Redesigning an antibody against MAF1

The target is the repressor of RNA polymerase III transcription MAF1 homolog.

Target sequence: MLATMKLIENSDLSRITALLDRFDASDRVFDVKLELLAFSAKRSDGSIKHLQHAEYFSYLMNHCFPDYSFSHLSMKHFKQVKNLGAVINNIDYNLSFIVERFVPGFAKDFWVVIMDIMPIKDVDIYTYDYSGEDGPFNEGSCLQSFNYFFLDKRQQLVLFLCCMTTGKCNSNQRLRDDQSFTTPCYQENVSSCNEEDCLSDFEVPETMT

Starting antibody Fv, numbered sequentially along each chain: VH: EVQLVQSGAEVKKPGASVKVSCKASGYTYGLYGVYWVRQAPGQGLEWIGEIAALFDDTNFNEKFKSRATLTVDTSTSTAYLELSSLRSEDTAVYYCARGLFYDYWGQGTLVTVSS VL: DIQMTQSPSSLSASVGDRVTITCKASQNINKGFAWFQQKPGKAPKGLIYSVSNLESGVPSRFSGSGSGTDFTLTISSLQPEDFATYYCQQIGSYPPTFGQGTKVEIK

In silico complex, binder last:
């Protein structure tokens, strides 16, 4: 009845996702979600229904993180990102160039697949601002993360990319202060997943009460 | 569905050149890269090189670097491998392929180099 | 260059047999690993990508496992159409390289 939302199977995305599933990059492990959603504003009777974009984003996140619920989110939980260059740089420095060191040619293949799906220069880009400590992005083992929603209104597509990074020193026994990985790893455009670094979204709901 | 269709078999003499074509349907090489692999009779698979036209990027197996040329004609969705200074050991089936894990292959082109 | 060493070079098996083929990389290639099937006169066909993911249309009797440097292809119950040569491949370093192949023949 409501607007149709359908996850789209794409064989090139599936191969990228399979390569990046718990990808071991020596000093860290990546967990990457990369999913494509098609949507339609039409109702079953042919009339137009205008969905907020948050409904598409929540659908993707519920799919990728089934242990969590995102159905309560509205557009206020998502920040529009206007600087495409910053998005590309963040993805490259924190994912594709690192993977490239282990899989030559990966960065080019990655961007070719993305650009075949949508013209990222002409789409709206959003990121989820964390709203609590129980989400997948706020878990204590997560050193850093980023997420982007690429919204192409013309094609009625959303591409969701989420990267979460965990350190390797917790493979045996962890959480000792003599561990170097208990200190946040500073990236130029990706913050540590420490709860203090990820609490900005949490503050808004409490002050409104 | 992606299909890669290669040119027909060739017979060459030592010292000559050969140009093998690989035409795509279902996508354009201007966006995607293409890989070239060969297989000598009764032997395994040997990587020749790749071209990613979108990035003006080519990479070659050092063994072929001085003799191989890779090009793409985006208007016809056709990739080309040219191999010069042919020797008898260049007799092989030449394949084009695409995808991160070489997901799609052409049918192969037999090149025979004999006096 | 990363050497990919397959074992065995050939094997004979009967329909219904469990077949195991191994492939060892000379250095860690992470998940940049795939298996291909090739029948005489045909191009290689993708079988398993990224170590353990079945290509579309590949029967569930095929499975892949392994990590880092040691990889295994298993056919749980060999069928007549499975008699072919199998190749492993790495994309973890330039140049991409293939194993020498394992020919699976009728016993």
């Amino acid at each position: 009845m409501l607007a149709t939302m359908k996850l789209i199977e794409n064989s090139d995305l599936s191969r990228i996702t399979a390569l990046l599933d718990r990808f071991d990059a020596s000093d860290r492990v990546f967990d990457v979600k990369l999913e494509l959603l098609a949507f339609s504003a039409k109702r079953s009777d042919g009339s137009i229904k205008h969905l907020q974009h948050a409904e598409y984003f929540s659908y993707l996140m519920n799919h990728c993180f089934p242990d969590y619920s995102f159905s309560h989110l509205s557009m206020k939980h998502f920040k529009q990102v206007k600087n495409l260059g910053a998005v590309i740089n963040n993805i490259d420095y924190n994912l594709s160039f690192i993977v490239e060191r282990f899989v030559p040619g990966f960065a080019k293949d990655f961007w070719v697949v993305i650009m075949d799906i949508m013209p990222i220069k002409d789409v709206d880009i959003y990121t989820y601002d964390y709203s609590g400590e129980d989400g997948p992005f706020n878990e204590g083992s997560c050193l850093q993360s980023f997420n982007y929603f690429f919204l192409d209104k013309r094609q009625q597509l959303v591409l969701f990319l989420c990267c979460m990074t965990t350190g390797k020193c917790n493979s045996n026994q962890r959480l000792r202060d003599d561990q170097s990985f208990t200190t946040p790893c500073y990236q130029e455009n990706v913050s540590s997943c420490n709860e203090e670094d990820c609490l900005s979204d949490f503050e808004v709901p409490e002050t409104m009460t | 569905e992606v299909q890669l269709v290669q040119s027909g078999a060739e017979v060459k003499k030592p010292g000559a050149s050969v140009k093998v074509s690989c035409k795509a349907s279902g996508y354009t090489y201007g966006l995607y890269g293409v890989y070239w692999v060969r297989q000598a009779p009764g032997q395994g698979l040997e990587w020749i090189g790749e071209i990613a036209a979108l990035f003006d990027d080519t990479n070659f197996n050092e063994k072929f670097k001085s003799r191989a040329t890779l090009t793409v004609d985006t208007s016809t969705s056709t990739a080309y491998l040219e191999l010069s200074s042919l020797r008898s050991e260049d007799t092989a089936v030449y394949y084009c392929a695409r995808g991160l894990f070489y997901d799609y292959w052409g049918q192969g082109t037999l090149v025979t180099v004999s006096s | 260059d990363i050497q990919m060493t397959q074992s065995p070079s050939s094997l004979s098996a009967s329909v219904g047999d469990r077949v195991t083929i191994t492939c060892k990389a000379s250095q860690n290639i992470n998940k940049g690993f795939a298996w291909f099937q090739q029948k005489p006169g045909k191009a290689p066909k993708g079988l398993i990508y990224s170590v353990s993911n079945l290509e579309s249309g590949v029967p569930s009797r095929f499975s892949g496992s392994g990590s880092g440097t040691d990889f295994t292809l298993t056919i749980s119950s060999l069928q007549p159409e499975d008699f072919a040569t199998y190749y492993c491949q790495q994309i973890g370093s330039y140049p991409p390289t293939f194993g020498q192949g394992t020919k699976v023949e009728i016993k």

All structures and outcomes here come from computer predictions rather than measurements, and real binding may differ.

The first design replaces Y with M at light-chain position 94, in CDR-L3. All told, this variant is predicted to bind the target far more weakly. The tyrosine rests against P104 in a target loop, whereas with methionine the antibody has no reliable placement. A flexible, unbranched side chain may be a poor substitute for a flat ring against proline.

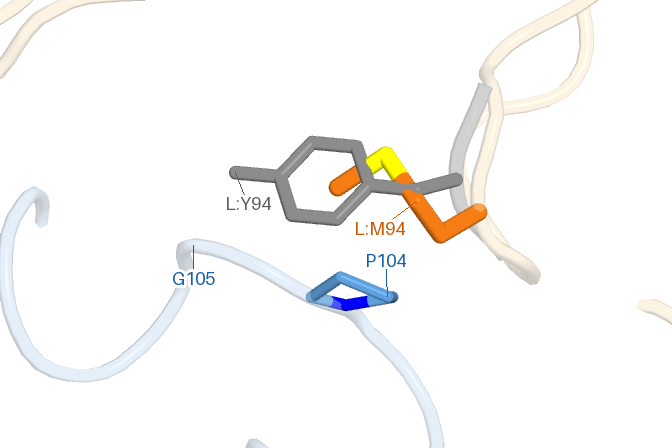
Y to M at light-chain position 94 beside target P104 and G105, with the old side chain gray, the new one orange and target residues blue. Each close-up shows one of several predicted models, with close polar atoms joined by dashes; the text goes by what most predictions agree on, which may be fewer bonds.

Next comes D to A at heavy-chain position 103, in CDR-H3. Of the two, the parent sequence and this variant, the better predicted binder is the variant. The aspartate forms a salt bridge with target R15 but also sits near the like charge of target D12. Alanine still touches R15, and relief from repulsion probably outweighs the lost bridge. The antibody also shifts, bringing heavy-chain Y27, Y29 and F55 against target D116, P119 and W111, respectively. This becomes the parent sequence.

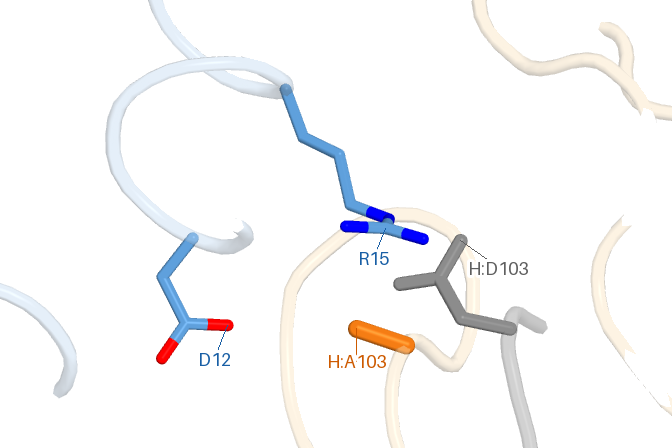
D to A at heavy-chain position 103, with target D12 and R15.

In CDR-H2, F becomes L at heavy-chain position 55. The predicted outcome for engagement of the target is a loss. Phenylalanine reaches target K108, W111, F202, P205 and M208, while leucine keeps only K108. Salt bridges come and go elsewhere, but the simplest reading is that the smaller side chain covers too little of this largely hydrophobic patch. F55 stays.

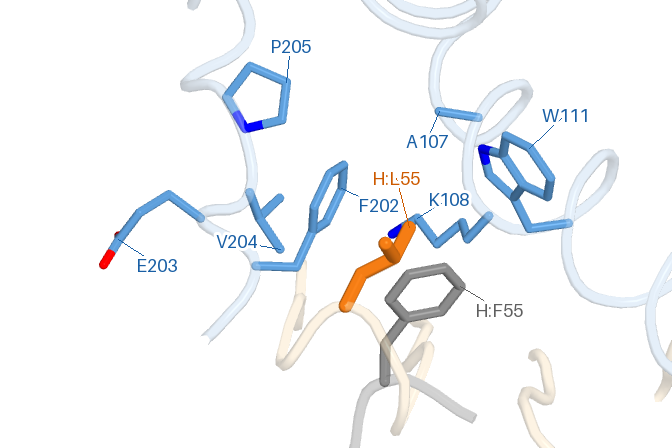
F to L at heavy-chain position 55, with target residues including K108, W111, F202 and P205.

The following design has Y to L at heavy-chain position 29, in CDR-H1. Its computed binding resembles that of the parent sequence. The tyrosine lies against target M118, P119 and Q155, and leucine finds no lasting partner. Those contacts appear dispensable, or perhaps are offset as heavy-chain Y32 gains a hydrogen bond to target D116. The replacement is not kept.

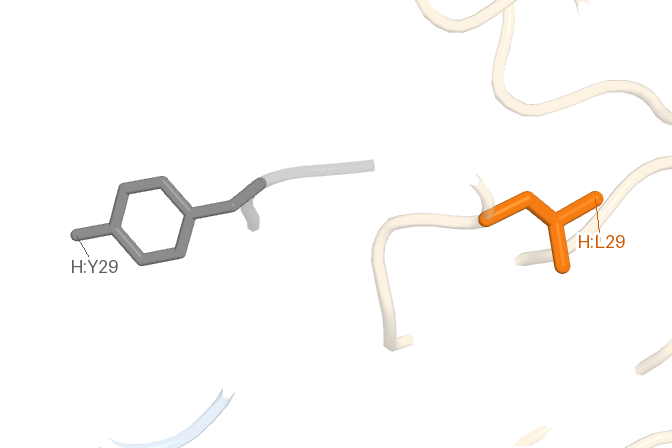
Y to L at heavy-chain position 29, with the old binder overlaid on the new pose and no target residue near enough to draw.

Back in CDR-H3, the replacement is F to Q at heavy-chain position 101. Once it is made, the antibody is expected to grip the target far more loosely than the parent sequence does. Phenylalanine sits against R15 and L19 on a target helix, and glutamine leaves the complex without a dependable arrangement. A polar amide is probably ill suited to covering leucine and the hydrocarbon stem of arginine.

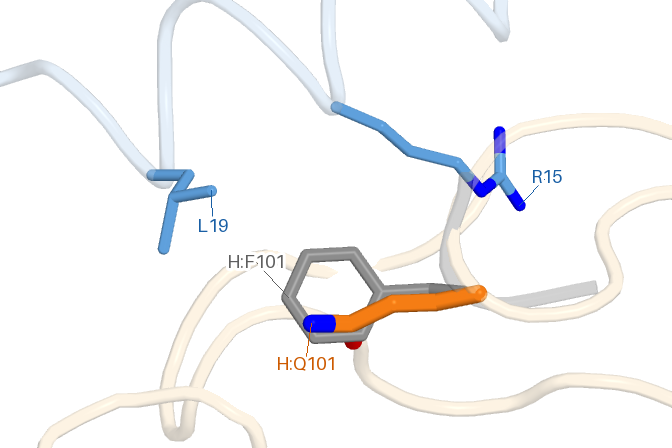
F to Q at heavy-chain position 101, overlaid on the earlier pose, with target R15 and L19.

Another design puts G to R at heavy-chain position 33, in CDR-H1. In this variant, predicted recognition of the target is far better. Glycine only grazes target V112, but arginine reaches target D109 and forms a salt bridge. Heavy-chain Y35 gives up its hydrogen bond to D109, while neighboring Y32 gains contacts with target D12 and V113. Placing a positive charge beside an acidic helix residue likely explains much of the gain. This is the new parent sequence.

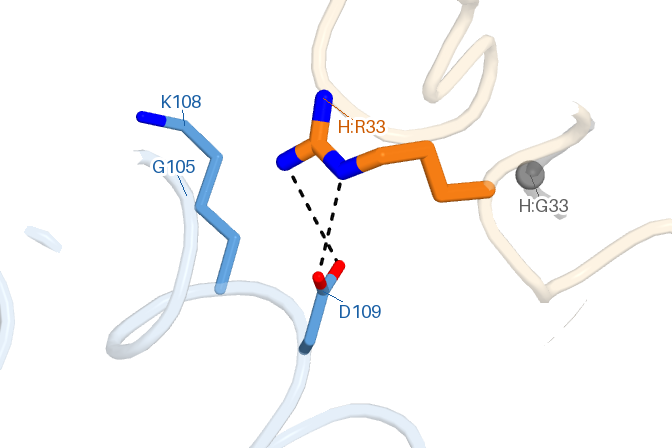
G to R at heavy-chain position 33, with the old binder overlaid on the new pose, near target G105, K108 and D109.

In CDR-L2, S becomes R at light-chain position 50. All told, this variant is expected to bind much more weakly. Serine nestles against target A18 and hydrogen bonds to its backbone. With arginine, no trustworthy complex emerges, possibly because a long, positive side chain fits badly so close to the helix and to target R15. S50 stays.

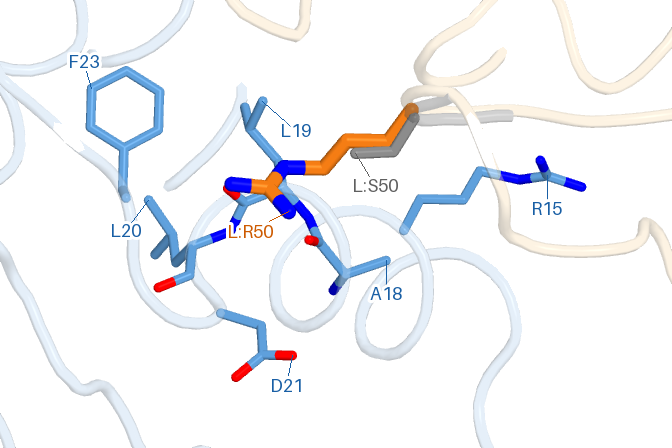
S to R at light-chain position 50, overlaid on the earlier pose, with target residues including R15, A18 and L19.

The next design combines F to Q at heavy-chain position 55 with L to E at heavy-chain position 100, in CDR-H3. Between this variant and the parent sequence, the predictions favor the parent by a wide margin. There, F55 contacts target K108, V112 and F202, and L100 lies against target R15 and I16. The variant has no well-defined position on the target. Both replacements put polar groups where hydrophobic ones sat, and glutamate may also be repelled by target D12, but their effects cannot be separated.

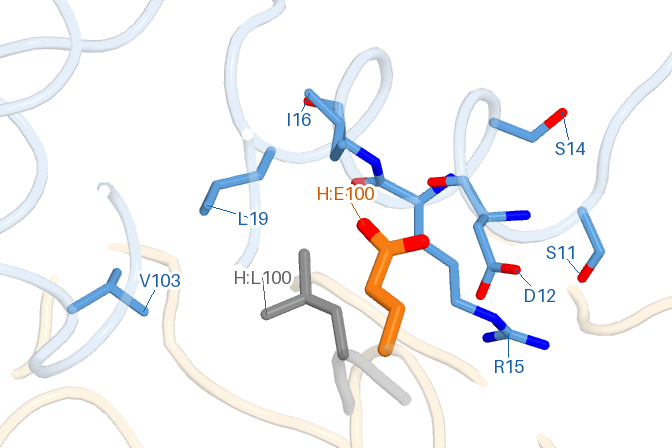
L to E at heavy-chain position 100, overlaid on the earlier pose, with target residues including D12, R15 and I16.

Another pairing is A to V at heavy-chain position 103 and Y to R at light-chain position 49, in the framework. The computed result for target engagement is a large loss. Both original residues touch target R15, with the tyrosine also covering target A18, and the variant cannot be placed with any certainty. Arginine could repel R15 and branched valine could crowd it, so either or both may be responsible.

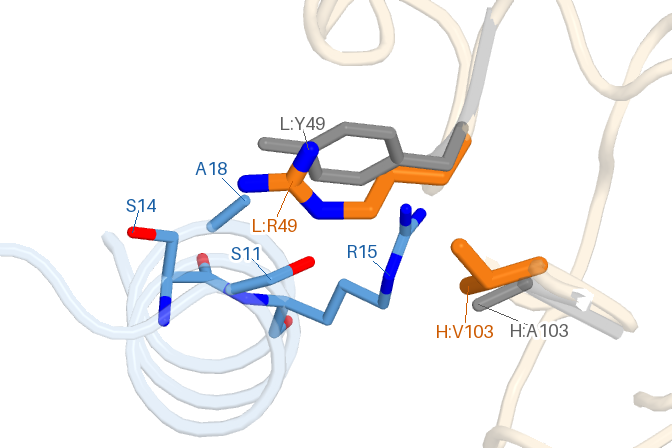
Y to R at light-chain position 49 and A to V at heavy-chain position 103, overlaid on the earlier pose, with target S11, S14, R15 and A18.

Two neighbors now change together, Y to M at light-chain position 49 and S to Y at light-chain position 50. Predicted binding trails that of the parent sequence. Methionine merely brushes target R15 and loses the old ring's contact with target A18. The new tyrosine lies against A18 and L19 of the target and hydrogen bonds to the backbone of R15, where serine bonded to that of A18. A bulky residue can thus fit at position 50, but moving the ring over seems not to make up for what is lost. Neither replacement is kept.

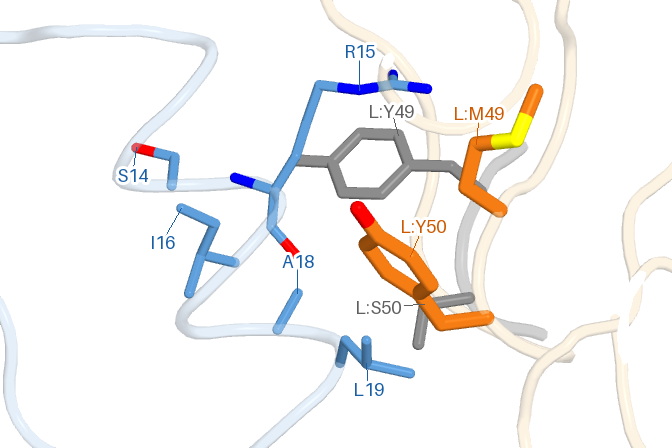
Y to M at light-chain position 49 and S to Y at position 50, with target S14, R15, I16, A18 and L19.

In CDR-H1, Y becomes D at heavy-chain position 35. With this in place, the antibody is expected to hold the target about as tightly as the parent sequence does. Since R33 arrived in the heavy chain, this tyrosine has only skimmed target D109, and aspartate makes no persistent contact. There is apparently little left to lose here, and the parent sequence is unchanged.

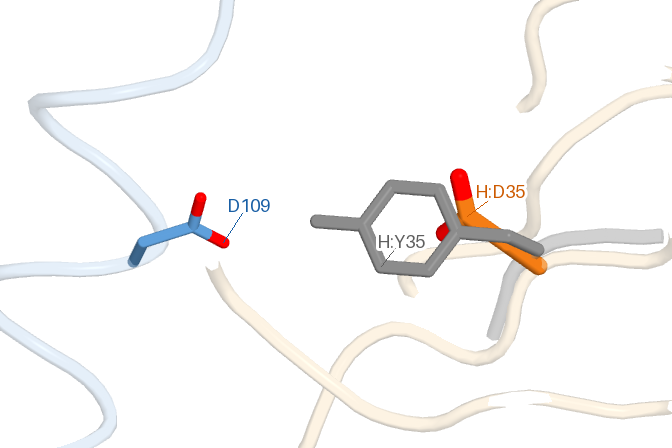
Y to D at heavy-chain position 35, with target D109.

Light-chain position 94 returns, this time with Y to W. In this variant, modelled recognition of the target is poorer. Both rings rest on target P104, so the local contact does not explain the drop. Elsewhere, heavy-chain Y32 loses target D12 and light-chain K31 loses its hydrogen bond to the backbone of target A18, although other contacts form. The larger ring may nudge the whole antibody, and it is not carried forward.

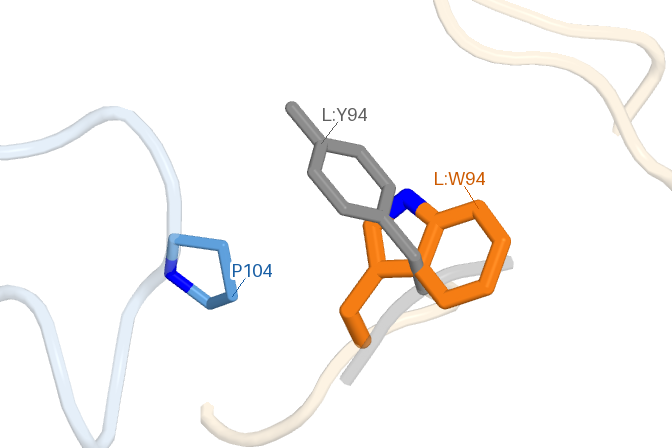
Y to W at light-chain position 94, with target P104.

The next design has N to R at light-chain position 30, in CDR-L1, and Y to R at light-chain position 94. All told, it is predicted to bind the target more strongly. R30 retains the asparagine's contact with target F23 and its hydrogen bond to the backbone of target D24, and now also lies against D24 and target F102. R94 still meets target P104, so a ring is not essential there, at least in this pairing. The wider reach of R30 is a plausible source of the gain, but neither replacement is tested alone. Both enter the parent sequence.

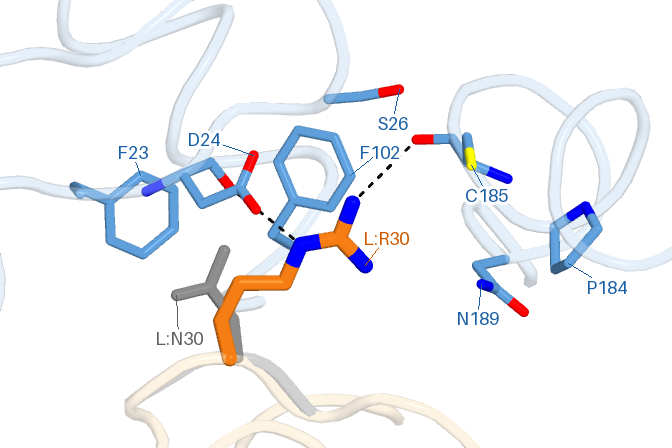
N to R at light-chain position 30, with the old binder overlaid on the new pose, near target residues including F23, D24 and F102.

At the base of CDR-H3, R becomes L at heavy-chain position 98. Of the variant and the parent sequence, neither is the clearly better predicted binder. Arginine forms a salt bridge with target D12, while leucine has no regular contact with the target. The bridge seems to add little, perhaps because pairing charges barely repays the cost of taking them out of water. R98 stays.

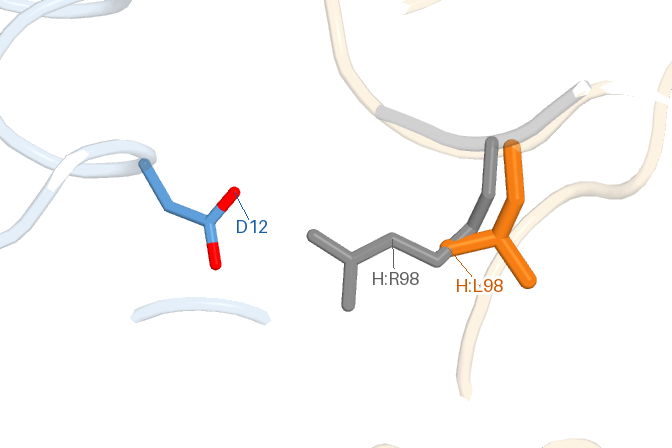
R to L at heavy-chain position 98, with target D12.

In CDR-H1, Y becomes D at heavy-chain position 32. The expected outcome for engagement is essentially no change. Tyrosine covers target V112, V113 and D116 and hydrogen bonds to D116, whereas aspartate just grazes V112. The backbone of heavy-chain Y29 picks up a hydrogen bond to D116, which may compensate, though the contacts do not fully explain this tolerance. Y32 is retained.

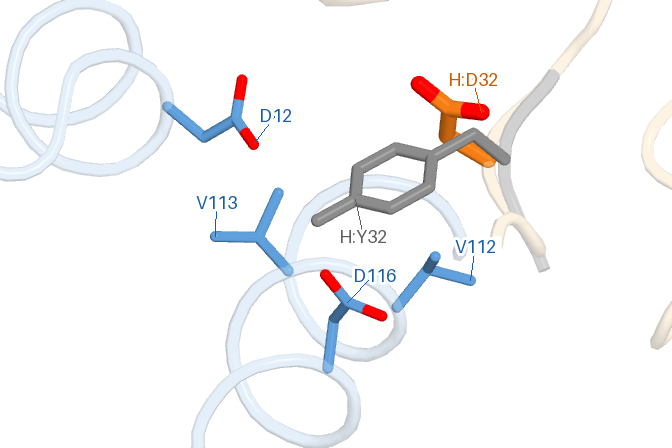
Y to D at heavy-chain position 32, with target D12, V112, V113 and D116.

The best design overall carries G to R at heavy-chain position 33, D to A at heavy-chain position 103, N to R at light-chain position 30 and Y to R at light-chain position 94. It is predicted to bind far better than the starting antibody, with a well-defined interface.

Final sequence: VH: EVQLVQSGAEVKKPGASVKVSCKASGYTYGLYRVYWVRQAPGQGLEWIGEIAALFDDTNFNEKFKSRATLTVDTSTSTAYLELSSLRSEDTAVYYCARGLFYAYWGQGTLVTVSS VL: DIQMTQSPSSLSASVGDRVTITCKASQNIRKGFAWFQQKPGKAPKGLIYSVSNLESGVPSRFSGSGSGTDFTLTISSLQPEDFATYYCQQIGSRPPTFGQGTKVEIK

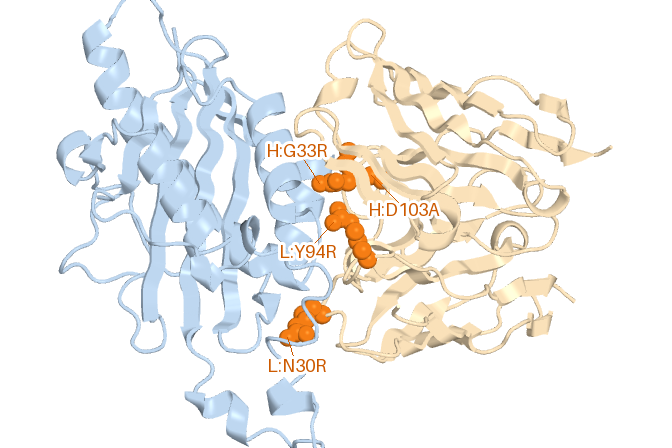
The final complex, with the target pale blue, the antibody pale orange and side chains that differ from the start as orange spheres.

Against this target, the predictions favor arginine at heavy-chain position 33 to pair with target D109, and phenylalanine at heavy-chain position 55 beside target K108 and V112. Along the target helix bearing R15, I16, A18 and L19, they favor phenylalanine at heavy-chain position 101 and a small, uncharged residue at 103. Heavy-chain L100 and light-chain Y49 and S50 also look worth keeping, though L100 and Y49 are only changed in pairs. Arginines at light-chain positions 30 and 94 are favored together, facing target F23, D24, F102 and P104.

The predictions argue against aspartate at heavy-chain position 103 near target D12, arginine in the light chain near target R15, polar residues in place of the central hydrophobic ones, and methionine or tryptophan at light-chain position 94. Heavy-chain positions 29, 32, 35 and 98 each tolerate the one replacement tried, so even a hydrogen bond or salt bridge there may contribute little to predicted binding.